A binder for this site on a fungal cyclin faces a mixed surface: oily side chains that favor burial lie beside charged and polar groups that need new partners when water is displaced.

Target: MHNNILSFHGRNVPAISLDAYFARILKYCPATNEVFLSLLVYFDRIAQRANSLSPQNEPIFILDSYNIHRLVIAGVTVASKFFSDIFYKNSRYAKVGGLPLDELNHLELQFLLLNDFELAISVQELKQYGDLLVKHYNSQHS

Starting minibinder, 84 residues: SEESKKKVKQAAEKLEEAAERFFENNDDDDDDDDDDELLKEYLEALLEAFGEYIKNNPKLDEETKIRTARYGLRTAKSILEDHQ

Folding the sequences together gives this model.
Amino acid sequence: MHNNILSFHGRNVPAISLDAYFARILKYCPATNEVFLSLLVYFDRIAQRANSLSPQNEPIFILDSYNIHRLVIAGVTVASKFFSDIFYKNSRYAKVGGLPLDELNHLELQFLLLNDFELAISVQELKQYGDLLVKHYNSQHS
Amino acid sequence: SEESKKKVKQAAEKLEEAAERFFENNDDDDDDDDDDELLKEYLEALLEAFGEYIKNNPKLDEETKIRTARYGLRTAKSILEDHQ
Repeated sequence: MHNNILSFHGRNVPAISLDAYFARILKYCPATNEVFLSLLVYFDRIAQRANSLSPQNEPIFILDSYNIHRLVIAGVTVASKFFSDIFYKNSRYAKVGGLPLDELNHLELQFLLLNDFELAISVQELKQYGDLLVKHYNSQHS
Repeated sequence: SEESKKKVKQAAEKLEEAAERFFENNDDDDDDDDDDELLKEYLEALLEAFGEYIKNNPKLDEETKIRTARYGLRTAKSILEDHQ
């Protein structure tokens, strides 16, 4: 579990902002809202599994500037292939994500292992995360 | 069951080992025959891991089983096409 999580930790903080990274993904590897909502579900599942195994007061899965870009592109790769009728080759996800192809393939594998191959997300679960996202957005713009 | 979880875990470990051999040897070895064999081993282990997951989770509905198998096939095809 911990070594699988460390695979997403880069040596450097990427210069590209997360907003710009999402925009690049949407432009060159367009994905549906379902794909992006599924990332929230997958990350939360990984966090729950990993942090339940850690010593008290020391969570082992924390999203930060060192891992979020890799987690996003790996998650989009997995979710697009699972949910969408339209998907792209891993070489395209790697290029858009700014990673060597072999690294993306490795990250995809690690993402699958961290989720125990459990890729399905119910409609109810997606709706719950979508509602929380809208509620959060409204609270920041009120 | 615990036996079912163990079978999926064993397939996942096999997949990690095959992935390690395939990914770690790509840059230092330009022998296409070795790369093809390691690729074959990785793709077989990948498909086996998804097969064991589906087999050992009988509560999955049929749509979920189909989508899970489809993901495995889409990934194997993508990796194969990118290698060639």

All structures and binding outcomes here are computer predictions, not measurements. Each variant is made from, and compared with, the best design so far, called the template. Mutations are always in the binder.

Q: D82 hydrogen-bonds to target S91 and rests against L101. Is binding diminished in the D82->G variant?

A: Yes, predicted binding is diminished. Glycine only grazes L101, and losing the S91 bonds probably loosens this end of the third helix. Binder T75 also loses its bond to target K81.

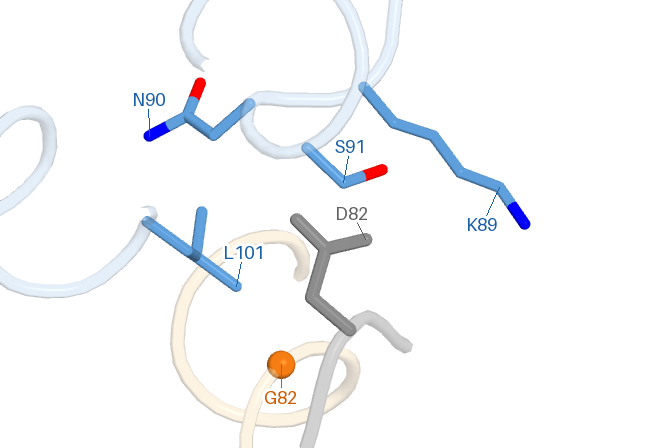
D82->G near target S91 and L101, with the old side chain gray, the new residue orange and target residues blue. In every panel, a dashed line is a polar contact in that particular model; a bond that most other predictions lack is treated as absent in the text.

Q: Y53 lies against target F117 and E118, T64 against A120, and E81 grazes K89. With budget only for improvements, does Y53->I, T64->K plus E81->D qualify?

A: It doesn't; predicted binding falls sharply. No reliable bound structure emerges to show which mutation is responsible.

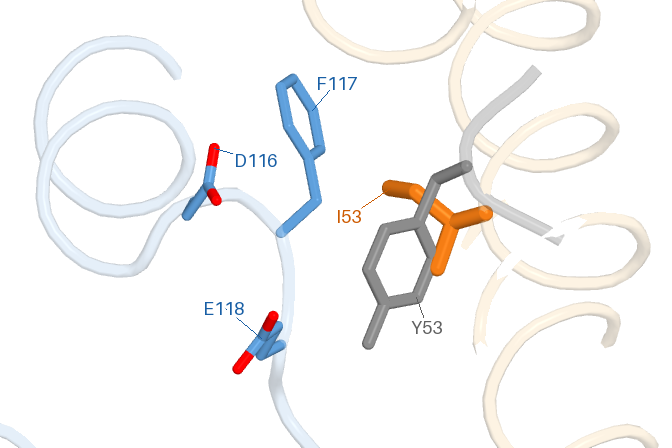
Y53->I near target D116, F117 and E118.

Q: A49 touches target F117, and D82 bonds to S91. Does A49->L with D82->G render the binder less effective?

A: Yes, far less in the prediction, with no dependable placement. D82->G alone costs less, so leucine probably adds harm, perhaps through crowding.

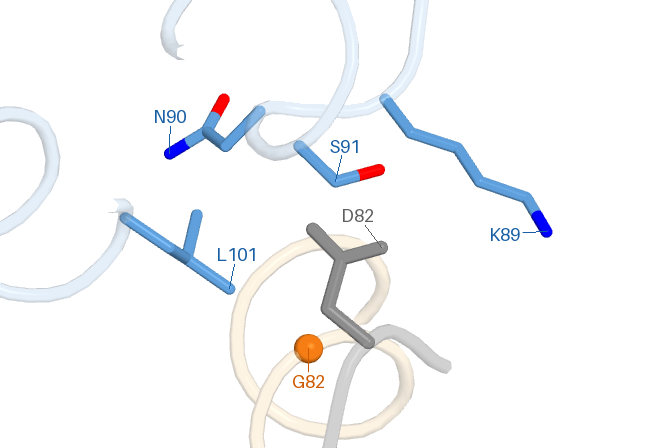
D82->G near target N90, S91 and L101.

Q: T64, in the third helix, contacts target A120. Suppose someone swaps in T64->D. Is that an upgrade?

A: Yes, a predicted upgrade, and it becomes the template. Aspartate still contacts A120, while binder R67 loses its bonds to the target's F82 and F83 backbone, and binder R70 its salt bridge to D85. These contacts don't explain the gain.

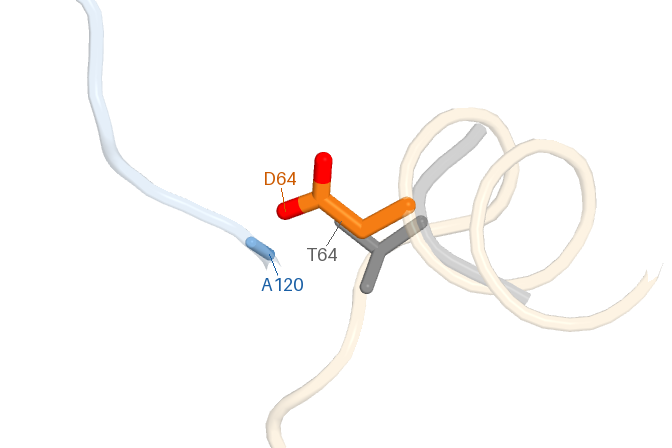
T64->D beside target A120.

Q: E16 leans on target L113, while D82 engages S91 and L101. Is binding preserved, improved or reduced following E16->S and D82->I?

A: Greatly reduced, as modelled, and the binder's placement is uncertain. Isoleucine cannot supply aspartate's side-chain hydrogen bonds, though either mutation may contribute.

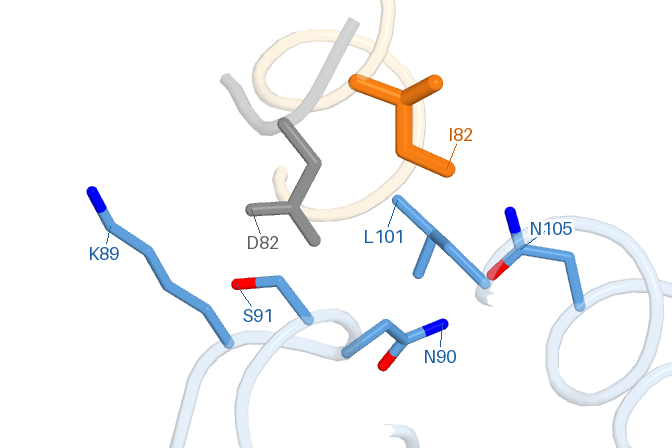
D82->I near target S91, L101 and N105.

Q: Y53, in the second helix, covers target F117 and E118. Is binding lower or higher after Y53->L?

A: Much lower, by prediction, with no trustworthy complex. Leucine is hydrophobic too, so the missing feature is probably the broad aromatic ring.

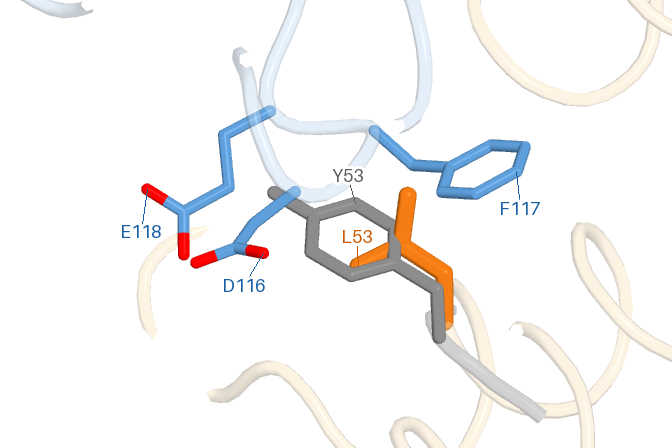
Y53->L near target F117 and E118.

Q: T75 hydrogen-bonds to target K81 and E108, and I79 touches N105. Is binding diminished with T75->Q and I79->S?

A: Yes, computed binding is diminished. Q75 merely touches E108, S79 makes no lasting contact, and binder D82 loses its S91 bonds. Despite some new contacts elsewhere, the pair seems to disturb a closely fitted polar network.

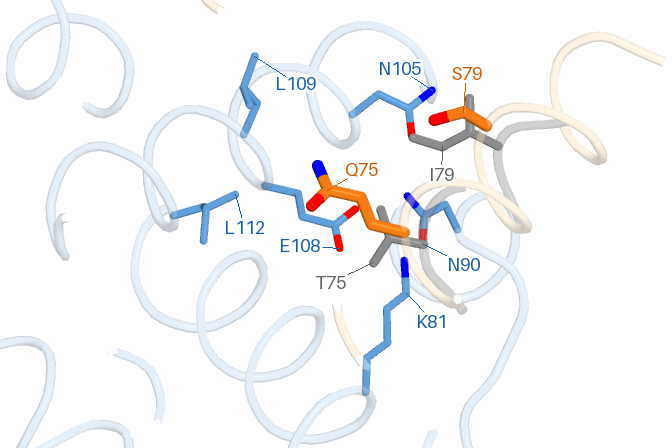
T75->Q and I79->S near target K81, N105 and E108.

Q: F50 sits against target L112 and F117, while L73 has no stable target contact. Does F50->T with L73->R qualify as an improvement?

A: It qualifies; predicted binding goes up, and both mutations join the template. T50 only brushes F117, R73 finds no steady partner, and binder S78 gains a hydrogen bond to target N90. The large ring at 50 appears dispensable, but neither mutation can be credited alone.

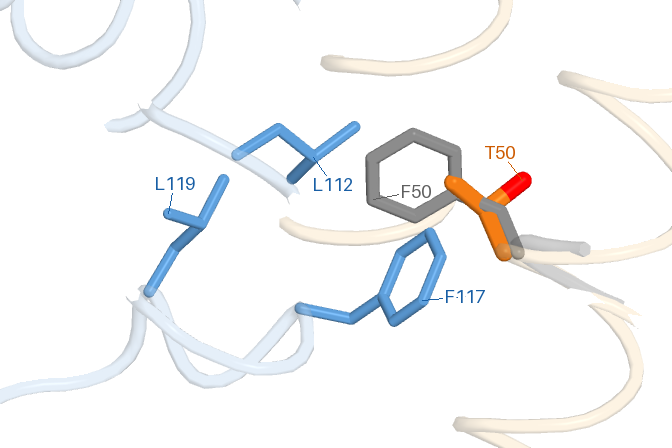
F50->T near target L112, F117 and L119.

Q: Y42 grazes target L109, Y53 covers F117 and E118, and I79 brushes N90 and N105. Do Y42->V, Y53->L and I79->S make the binder less effective?

A: Yes, it is predicted to be far less effective, with no reliable bound arrangement. Y53->L, already damaging alone, may be enough to explain this.

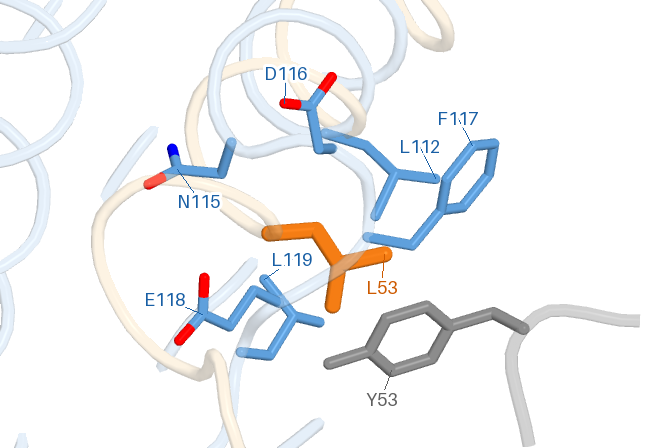
Y53->L near target F117 and E118, with the variant laid onto the template's pose.

Q: I79 lightly touches target N90 and N105. Would swapping in I79->K be an upgrade?

A: No, a large predicted downgrade. Lysine bonds to N105 and forms a salt bridge with target E108, but binder T75 loses its bonds to K81 and E108, and S78 loses one to N90. The new charge probably competes with the existing network.

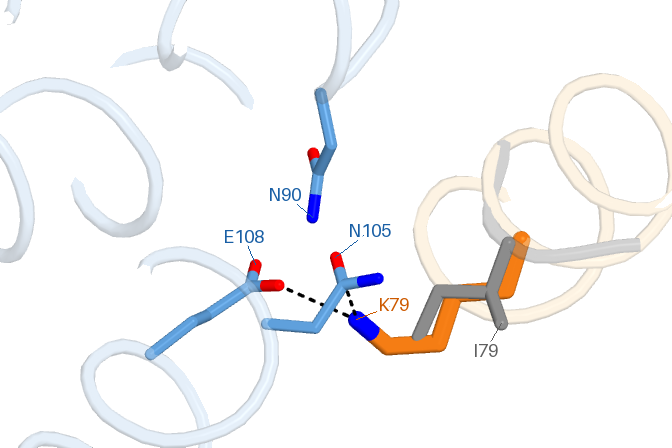
I79->K near target N90, N105 and E108.

Q: E16 bonds to target N4 and touches L113, while D64 touches A120. Is binding preserved, improved or reduced following E16->D and D64->Y?

A: Reduced, in the prediction. Y64 adds a bond to the target's I121 backbone, and binder R67 regains its backbone bonds. The shorter D16 keeps L113 but loses N4, a possible cause that this pairing cannot isolate.

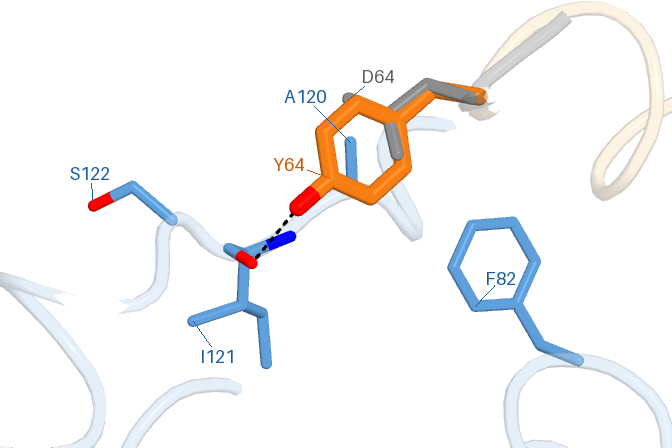
D64->Y near target F82, A120 and I121.

Q: Y53 rests on target F117 and E118. Is binding lower or higher after Y53->F?

A: Neither; predicted binding is essentially the same, and the template keeps tyrosine. Phenylalanine retains both contacts, suggesting that the ring matters and the hydroxyl adds little.

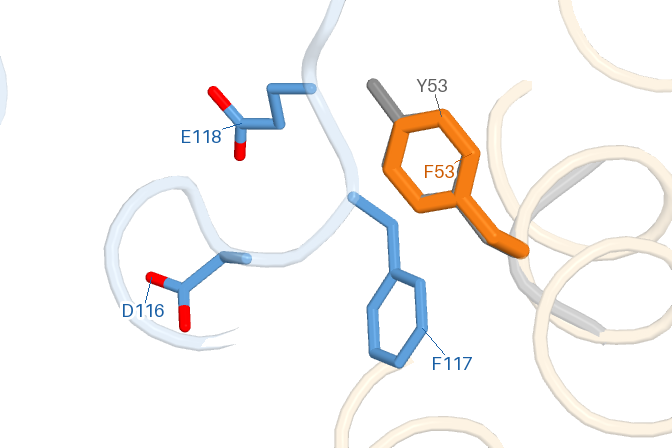
Y53->F near target F117 and E118.

Q: T75 bridges target K81 and E108, and D82 bonds to S91. Is binding diminished with T75->R and D82->N?

A: Yes, modelled binding is greatly diminished. R75 forms a salt bridge with E108 but puts positive charge beside K81, while N82 trades the S91 bonds for one to target N105. Repulsion and lost anchoring may both contribute.

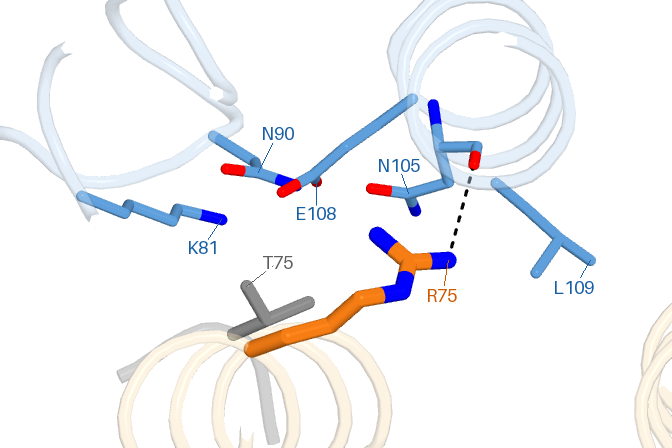
T75->R near target K81, N105 and E108.

Q: D64 contacts target A120. If only improvements are worth making, does D64->F qualify?

A: It doesn't; predicted binding is flat, so aspartate stays. Phenylalanine also reaches target F82 and I121, and binder R67 recovers its backbone bonds, without net benefit. Negative charge at 64 therefore seems inessential.

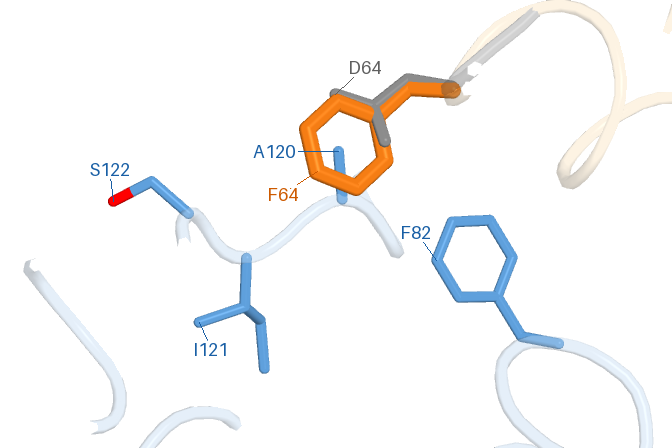
D64->F near target F82, A120 and I121.

Q: A49 touches target F117, and R67 touches F82. Y71 nestles among target V78, K81, F82, L112 and L119 and bonds to E108. Do A49->W, R67->W and Y71->R render the binder less effective?

A: Yes, far less as computed, and it sits differently. The tryptophans still reach the target's aromatic residues, but R71 pairs with target D85 and bonds to the F82 and F83 backbone. Vacating tyrosine's largely hydrophobic pocket is a plausible cost, as is the added bulk.

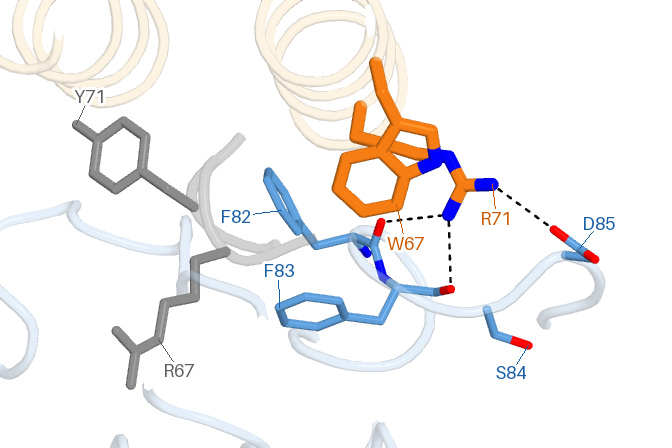
Y71->R and R67->W near target F82, F83 and D85, with the old binder laid onto the new pose.

Q: In the first helix, F23 lies on target N105 and H106, while N26 has no steady partner. I79 brushes target N90 and N105. Would F23->Q, N26->K and I79->L be an upgrade?

A: Yes, a predicted upgrade, and all three enter the template. Q23 hydrogen-bonds to target D102, K26 forms a salt bridge with it, and L79 settles against N105. Complementing that acid while sparing the bonds of binder T75 may explain the shared gain.

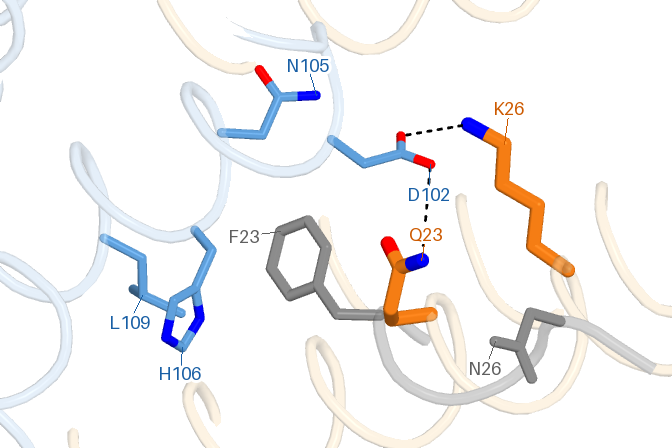
F23->Q and N26->K near target D102, N105 and H106.

Q: E81 lies against target K89. Is binding preserved, improved or reduced following E81->D?

A: Preserved, by prediction, and the template keeps glutamate. The shorter aspartate scarcely reaches K89, suggesting that close packing here matters little.

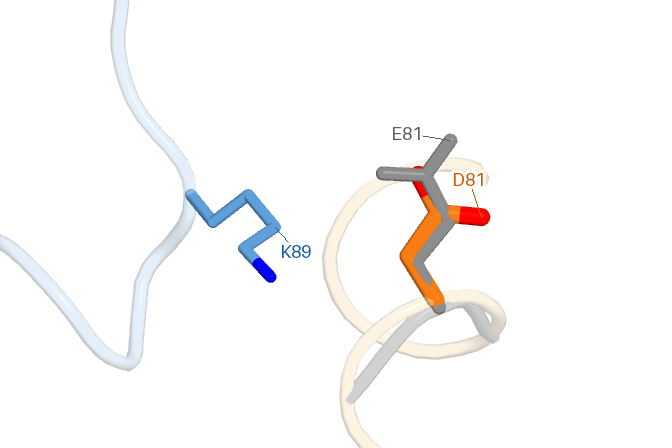
E81->D beside target K89.

The best design carries F23->Q, N26->K, F50->T, T64->D, L73->R and I79->L. Its interface is confidently modelled, and its predicted binding is far better than the starting design's.

Final sequence: SEESKKKVKQAAEKLEEAAERFQENKDDDDDDDDDDELLKEYLEALLEATGEYIKNNPKLDEEDKIRTARYGRRTAKSLLEDHQ

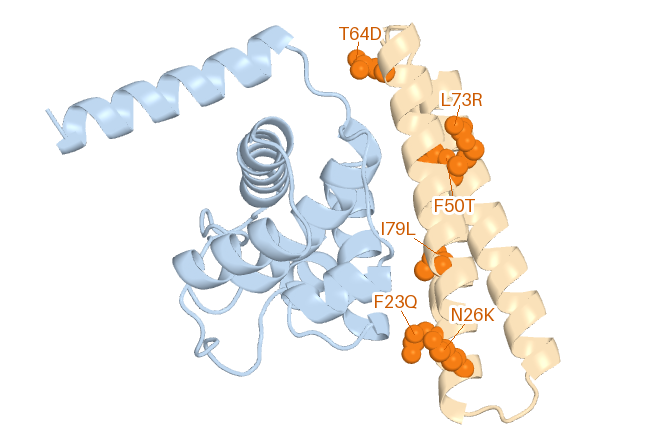
The final complex, with the target pale blue, the binder pale orange and side chains that differ from the start as orange spheres.

The predictions favor a binder that surrounds target F117 with nonpolar side chains at 8, 12, 15 and 49 and an aromatic ring, tyrosine or phenylalanine, at 53. Binder Y71 fills the neighboring pocket and bonds to target E108, though it is never mutated alone. Binder R70 and R74, both untested, hold the target's backbone.

Further along the third helix, the predictions favor short polar residues: T75 between target K81 and E108, S78 at N90, and D82 at S91. Leucine at 79, together with glutamine at 23 and lysine at 26 facing target D102, is also favored. There is latitude at 64, for aspartate or phenylalanine, and at 81, for either acid.

The changes to avoid are an aliphatic residue at 53, lysine at 79, loss of aspartate at 82 and, judging from combined mutations, long side chains at 75. A new salt bridge appears to be a poor trade when it displaces well-placed hydrogen bonds.